The target is a DUF1934 domain-containing protein from Actinomycetota.

Target sequence: MDQLTFSRRLRGRMTVVRPGILDAELRARRTRVTTRLVFTDEVTFHEEGSIELGAGNILRFRSLERGTLEQAGTGGARHGTSVLRVESGEGRYEGAKGRITSNFVLSPDGAVDDEQVAVIFIDREEE

Starting minibinder sequence: MTLEEEVRAAAAQVEKFGLKMFSKEYKKHIYRMTKKYLEENPDDNSRLGRKLRRLKKKLEKELA

Predicted structure:
Amino acid sequence: MDQLTFSRRLRGRMTVVRPGILDAELRARRTRVTTRLVFTDEVTFHEEGSIELGAGNILRFRSLERGTLEQAGTGGARHGTSVLRVESGEGRYEGAKGRITSNFVLSPDGAVDDEQVAVIFIDREEE
Amino acid sequence: MTLEEEVRAAAAQVEKFGLKMFSKEYKKHIYRMTKKYLEENPDDNSRLGRKLRRLKKKLEKELA
């Protein structure tokens, strides 16, 4: 079993696509995150998505617990948090499980600045 | 979901996130539904009616 720990700063956009549903695309070096946030009330949401870490190398995740998105002061920005479970992977991440925590700021124009910390375990068939 | 419920939900989302965060396709959908509601309810002078007339004007500018 291999362990991978990393943190990343991601930037991108969130877009309202239906009532209570936001789509997000975030990027960092050789990293693309695509995720959907589904709000269950004014401030809480569940999310599900994927991280592409180079061609064919994918982590898939969904909310471990409810995320939150709340106003951050009076300037219209919002502070969000999310705790995600890594459900599966592809390529070098086949067999991956783990956890990702996210702490992000959403600007009024839809821009997102996200800090993610991940702990990933790759359970390969050995023995 | 009724037309009134749809436009009320959309207006609430615009108040929450602002129209700049909306996808182009969802903006077009909201415009069609808002127009239909106001055509079917020309005498709606409630808060909802006023919000929707304002929203309609904003959408006409953005989608023009």
């Amino acid at each position: 079993m291999d362990q991978l720990t990393f943190s990343r700063r991601l930037r991108g956009r969130m877009t309202v696509v239906r009532p209570g549903i936001l789509d997000a695309e975030l990027r960092a070096r050789r990293t693309r995150v695509t995720t959907r946030l589904v709000f269950t009330d004014e401030v809480t949401f569940h999310e599900e998505g994927s991280i592409e870490l180079g061609a064919g190398n994918i982590l898939r995740f969904r909310s471990l617990e409810r995320g939150t998105l709340e106003q951050a002061g009076t300037g219209g920005a919002r502070h969000g948090t999310s705790v995600l479970r890594v459900e599966s992977g592809e390529g070098r991440y086949e067999g991956a499980k783990g956890r990702i925590t996210s702490n992000f700021v959403l600007s009024p124009d839809g821009a997102v600045d996200d800090e993610q910390v991940a702990v990933i375990f790759i359970d390969r068939e050995e023995e | 979901m009724t037309l009134e419920e749809e436009v009320r939900a959309a207006a609430a989302q615009v108040e929450k996130f602002g129209l700049k965060m909306f996808s182009k396709e969802y903006k077009k959908h909201i415009y069609r539904m808002t127009k239909k509601y106001l055509e079917e309810n020309p005498d709606d002078n409630s808060r909802l009616g006023r919000k929707l007339r304002r929203l309609k004007k904003k959408l006409e500018k953005e989608l023009a």

All structures here are computed, and the effect of each replacement is inferred from how a model rates the predicted interface, not from measurement.

## Step 1: H29E

Binder H29, in helix 2, has no steady contact with the target. The calculation favors glutamate here, and H29E becomes the current lead. E29 forms a salt bridge with target R18, so the gain probably comes from placing a negative charge within reach of this strand arginine.

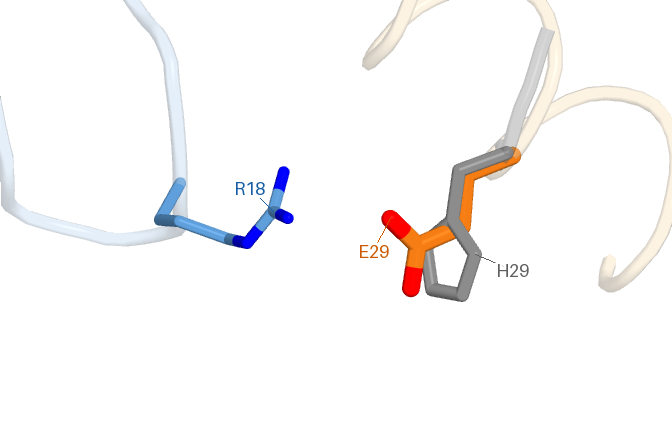
H29E beside target R18, with the old side chain in gray, the new one in orange and the target in blue. Here and below, any dashes link polar atoms that lie close in one sampled model; the description keeps to bonds found in a majority of the models.

## Step 2: K16M

In helix 1, binder K16 rests against target E42 and hydrogen-bonds to its backbone, while its own backbone bonds to target R78. Methionine is strongly disfavored, and K16 stays. The model cannot place this variant with confidence. Methionine has roughly lysine's reach but no charged amino group, which suggests that the polar tip helps position the current lead.

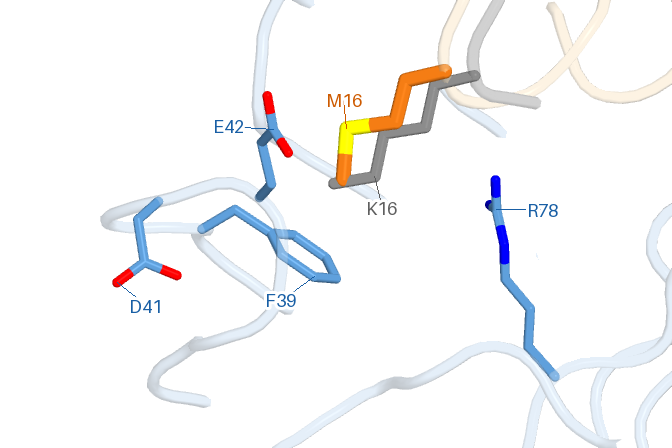
Binder K16M with target F39, D41, E42 and R78.

## Step 3: K16A/F22Y/E29L

This step replaces binder K16, which contacts target E42 and R78, loop residue F22, which lies against target V16, and E29, the partner of target R18. The calculation heavily disfavors the combination, and it is dropped. No reliable bound arrangement emerges. Removing two charged side chains could be responsible, as could the added hydroxyl, but this step cannot separate them.

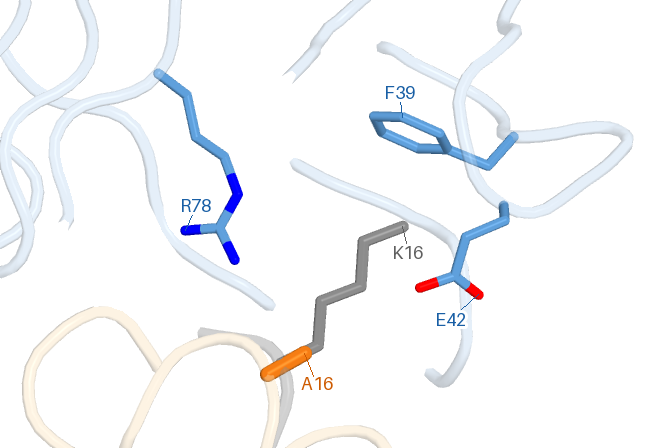
K16A near target F39, E42 and R78, with the variant laid onto the earlier design's pose.

## Step 4: K16W

Tryptophan now takes the place of binder K16, next to target E42 and R78. It is disfavored by a wide margin, leaving the current lead unchanged. The binder's placement is again uncertain. A rigid, bulky ring is probably a poor stand-in for a flexible amine that can reach the target backbone.

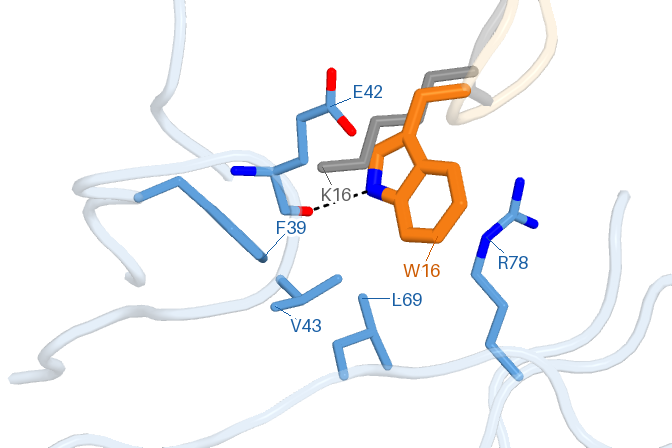
Binder K16W among target F39, E42, V43, L69 and R78.

## Step 5: A11I/M33I/T34V

Binder A11 in helix 1 and M33 and T34 in helix 2 make no steady target contact. Replacing all three is disfavored, and none is kept. The new residues also stay off the interface, yet binder F17 shifts from target R78 to F39, and the salt bridge from binder E29 to target R18 disappears. Altered packing within the binder may be moving its contact residues.

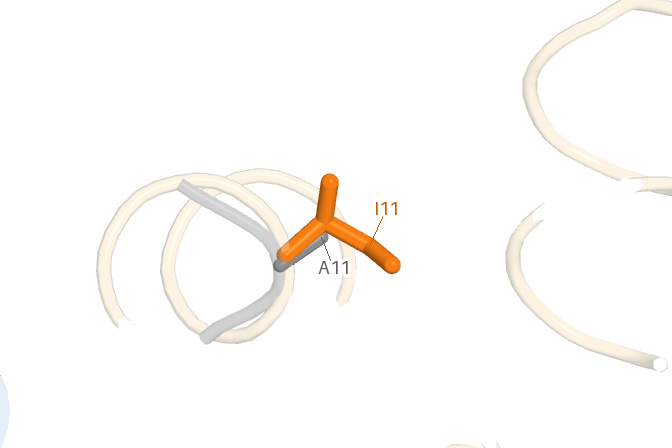
Binder A11I, with no target residue close enough to be drawn.

## Step 6: F22Y

Binder F22, the loop residue against target V16, becomes tyrosine with no other change. The calculation strongly disfavors this, so F22 remains. Y22 still touches V16, and the contacts do not explain the drop. One possibility is that a hydroxyl is costly beside this nonpolar patch.

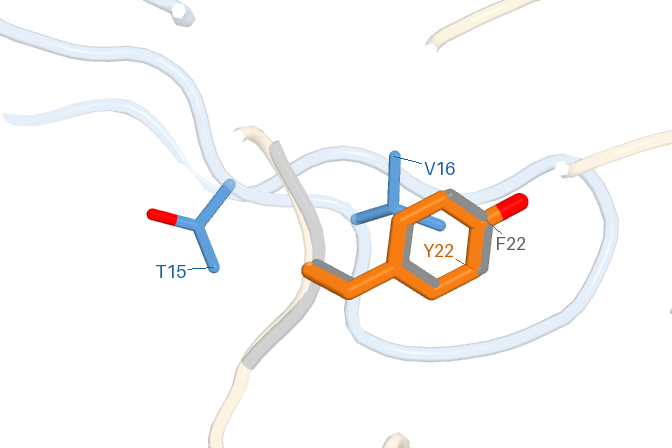
Binder F22Y next to target T15 and V16.

## Step 7: Y26W

From helix 2, binder Y26 lies along target V16, V17, R18 and P19. Exchanging it for tryptophan is sharply disfavored, and the tyrosine is retained. W26 keeps three of these neighbors but loses V16. Binder F17 also leaves target R78, and binder E29 loses its salt bridge. The larger ring appears to fit this strand poorly and to disturb other parts of the interface.

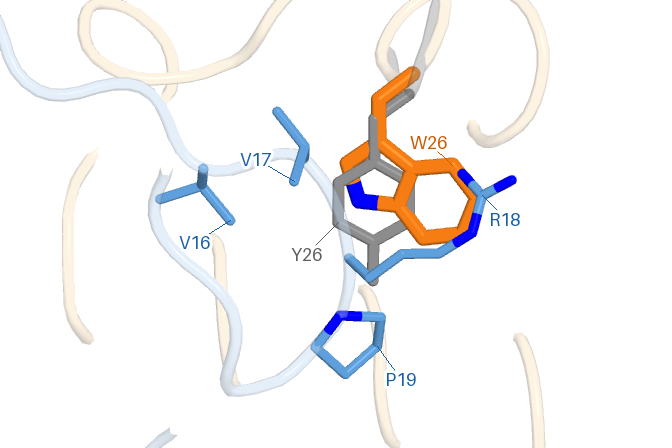
Binder Y26W along target V16, V17, R18 and P19.

## Step 8: K20N

Binder K20, in the loop, leans on target D109. With asparagine there, the calculation shows no real preference, and the current lead stands. The shorter N20 only grazes D109. Despite the opposite charges of lysine and aspartate, their contact seems to contribute little.

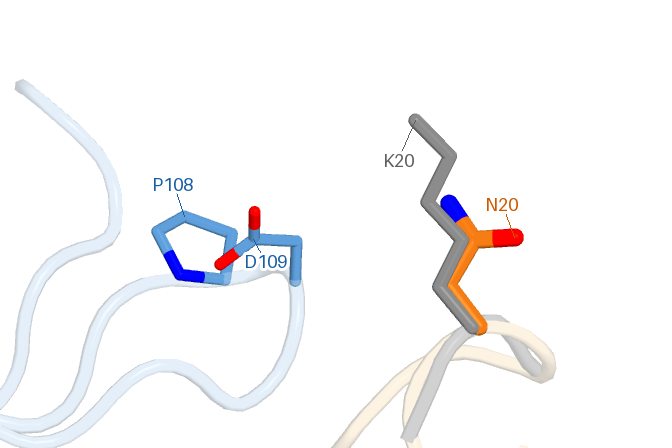
Binder K20N near target P108 and D109.

## Step 9: F22M

Methionine replaces binder F22, whose ring contacts target V16. This variant is favored and becomes the current lead, carrying H29E/F22M. M22 keeps the V16 contact, and a flexible nonpolar chain may settle against the valine more easily than a ring does. The gain comes even though the salt bridge between binder E29 and target R18 drops out of the model.

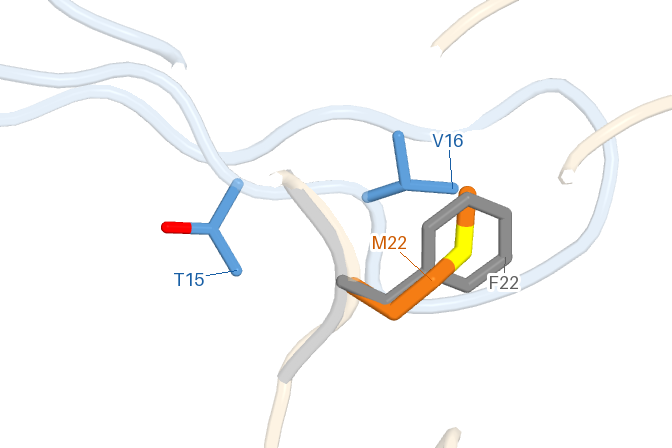
Binder F22M beside target T15 and V16.

## Step 10: M22I

Binder M22, against target V16, is changed to isoleucine. The result is essentially neutral, so methionine stays. I22 touches the same valine, which suggests that the site accepts either a branched or an unbranched nonpolar chain of this size.

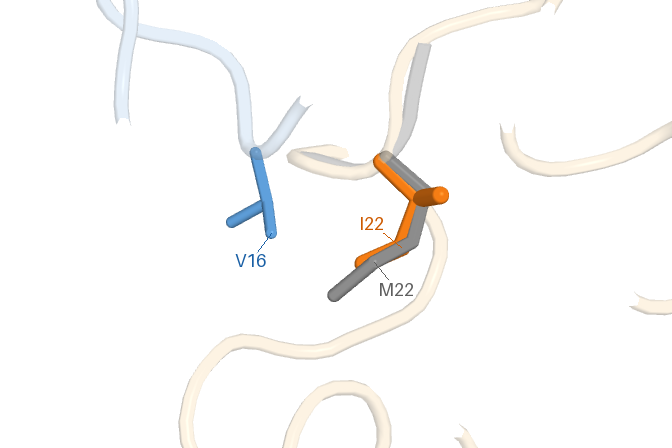
Binder M22I with target V16.

## Step 11: K16M

In the current lead, binder K16 makes a salt bridge with target E42 in addition to its hydrogen bonds with E42 and R78. Methionine is strongly disfavored in this background too, and is not kept. M16 nestles against target F39 and E42 and retains the backbone bond to R78, but both polar links to E42 are gone, and binder A9 loses target P19. Here the added nonpolar contact apparently fails to cover those losses.

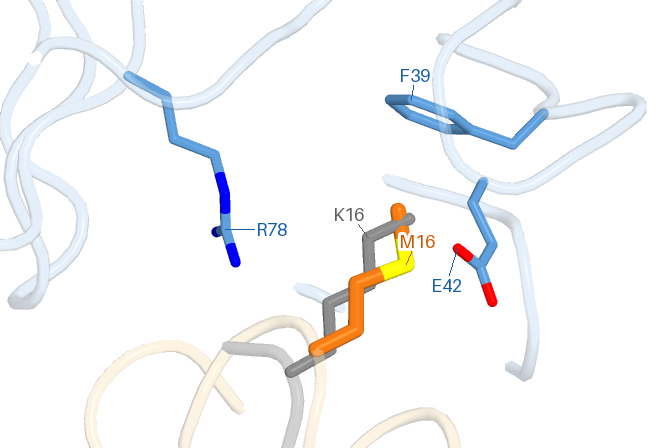
Binder K16M facing target F39, E42 and R78.

## Step 12: Q13M

Binder Q13, in helix 1, touches target P19 and hydrogen-bonds to the backbone of target G20. Methionine is neither favored nor disfavored, and the current lead is unchanged. M13 gives up the hydrogen bond but reaches target V16 as well as P19. This looks like an even trade of a polar interaction for a nonpolar one.

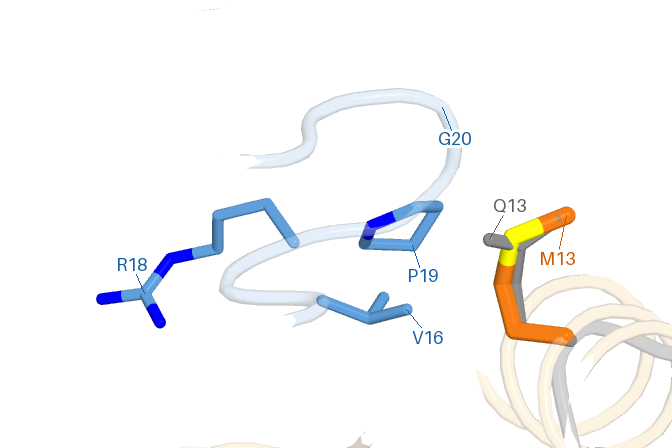
Binder Q13M near target V16, R18, P19 and G20.

## Step 13: K16N

Asparagine replaces binder K16, the partner of target E42 and R78. The calculation disfavors it, though less severely than methionine, and lysine stays. N16 keeps the backbone bond to R78 and adds another hydrogen bond to that arginine, but no longer contacts E42. The new bond may partly offset the loss.

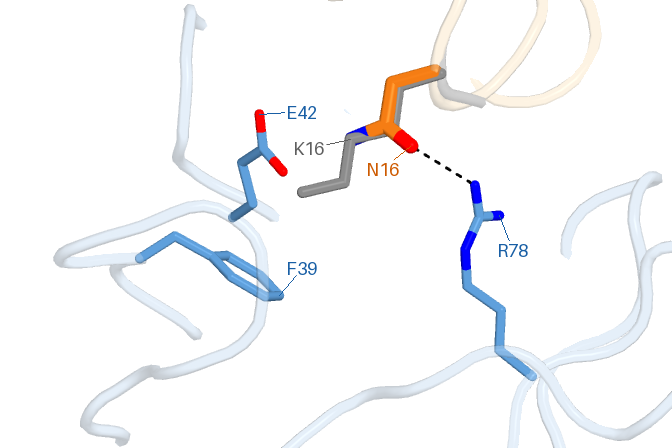
Binder K16N with target F39, E42 and R78.

## Step 14: A11V/Q13M/M22I

Three binder residues change together: A11, which has no steady target contact, Q13, which meets target P19 and G20, and M22, which rests on target V16. The combination is favored, and all three replacements enter the current lead.

V11 stays off the interface, M13 covers target V16 and P19, and I22 holds V16. Q13M and M22I are each neutral alone, so they may cooperate around the valine they share, or V11 may help indirectly. No variant isolates the source of the gain.

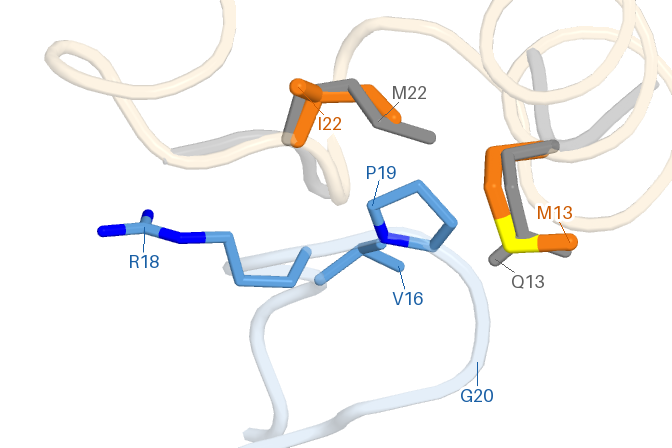
Binder Q13M and M22I around target V16, R18, P19 and G20.

## Step 15: A9S/A12L/K16M

These replacements all fall in binder helix 1, where A9 touches target P19, A12 has no steady contact, and K16 engages target E42 and R78. The calculation rates the variant about level with the current lead, and it is not adopted.

S9 still meets P19, L12 brushes E42, and M16 lies against E42 while keeping the backbone bond to R78. Binder M13 gains target G20, and binder F17 moves from target R78 to F39. Since K16M alone is strongly disfavored in earlier leads, the surrounding changes probably compensate, perhaps by reseating the helix. The need for lysine thus seems to depend on context.

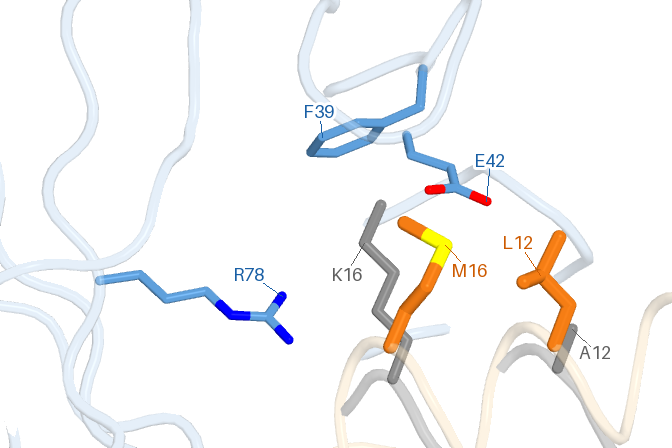
Binder K16M and A12L near target F39, E42 and R78.

## Step 16: Y26S

Binder Y26, spanning target V16 through P19, becomes serine. This is heavily disfavored, and tyrosine stays. The model finds no dependable placement for the variant. Serine keeps a hydroxyl but lacks the ring, so together with Y26W this suggests that the site needs a broad surface of a particular shape.

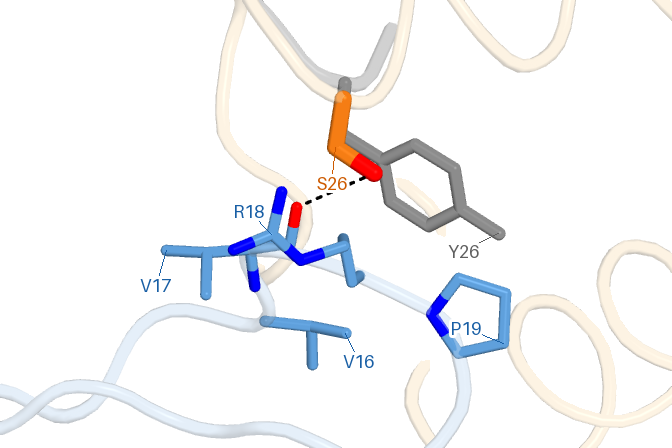
Binder Y26S with target V16, V17, R18 and P19.

## Step 17: A9S

Serine alone replaces binder A9, which sits against target P19. The calculation strongly disfavors the change, and alanine is kept. S9 makes only glancing contact with P19, and binder M13 loses target V16. A hydroxyl may unsettle this close nonpolar fit. Its tolerance in step 15, where the P19 contact survives, suggests that the cost depends on the rest of the helix.

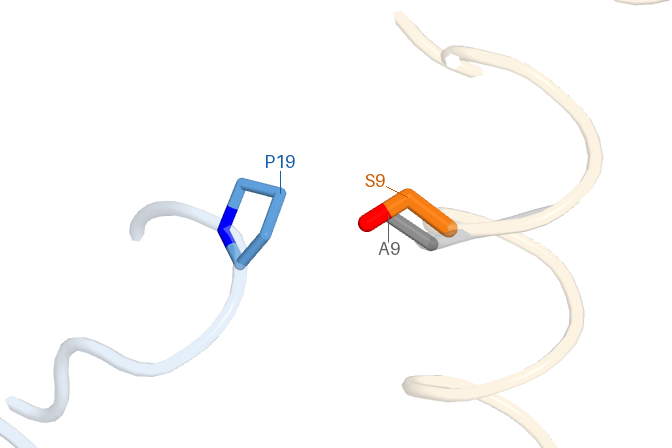
Binder A9S beside target P19.

## The final design

The best design overall comes from step 14. It carries A11V/Q13M/F22I/H29E relative to the start, is strongly favored over that sequence, and has a confidently predicted interface.

Final sequence: MTLEEEVRAAVAMVEKFGLKMISKEYKKEIYRMTKKYLEENPDDNSRLGRKLRRLKKKLEKELA

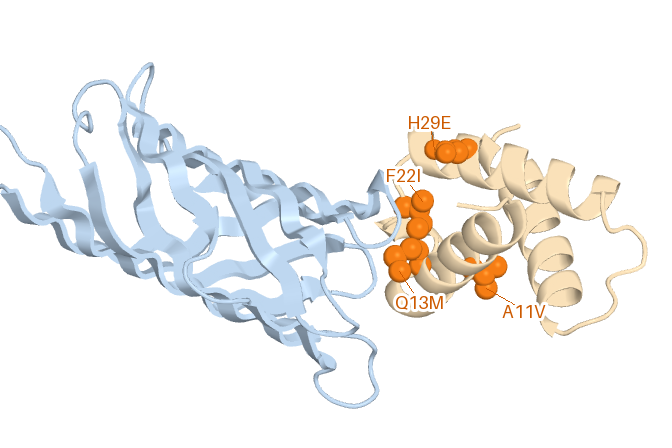
The whole final complex, with the target in pale blue, the binder in pale orange and the side chains that differ from the start as orange spheres.

## What this target wants

The predictions favor a binder that surrounds target V16 and P19 with closely fitting, largely nonpolar side chains. That means a small alanine at binder position 9, tyrosine at 26, and methionine or isoleucine in preference to a ring at 22. Position 13 takes glutamine or methionine, with methionine part of the best combination.

Binder M21 and S23 form backbone hydrogen bonds with target V16. M21 also contacts target M14, L106 and G110, while binder F17 lies against target V16, L22 and R78. These three binder positions are never varied, so their importance is inferred from the modelled structure alone.

Among the polar positions, the calculation prefers lysine at binder position 16, facing target E42. Glutamate at 29 is favored when introduced, although its salt bridge to target R18 is absent from the final model. Position 20 accepts lysine or asparagine.

The predictions argue against tyrosine at binder position 22, tryptophan or serine at 26, and the combined A11I/M33I/T34V change away from the interface. They also argue against introducing serine at 9 or removing K16 as single replacements, since these are tolerated only when made together with A12L.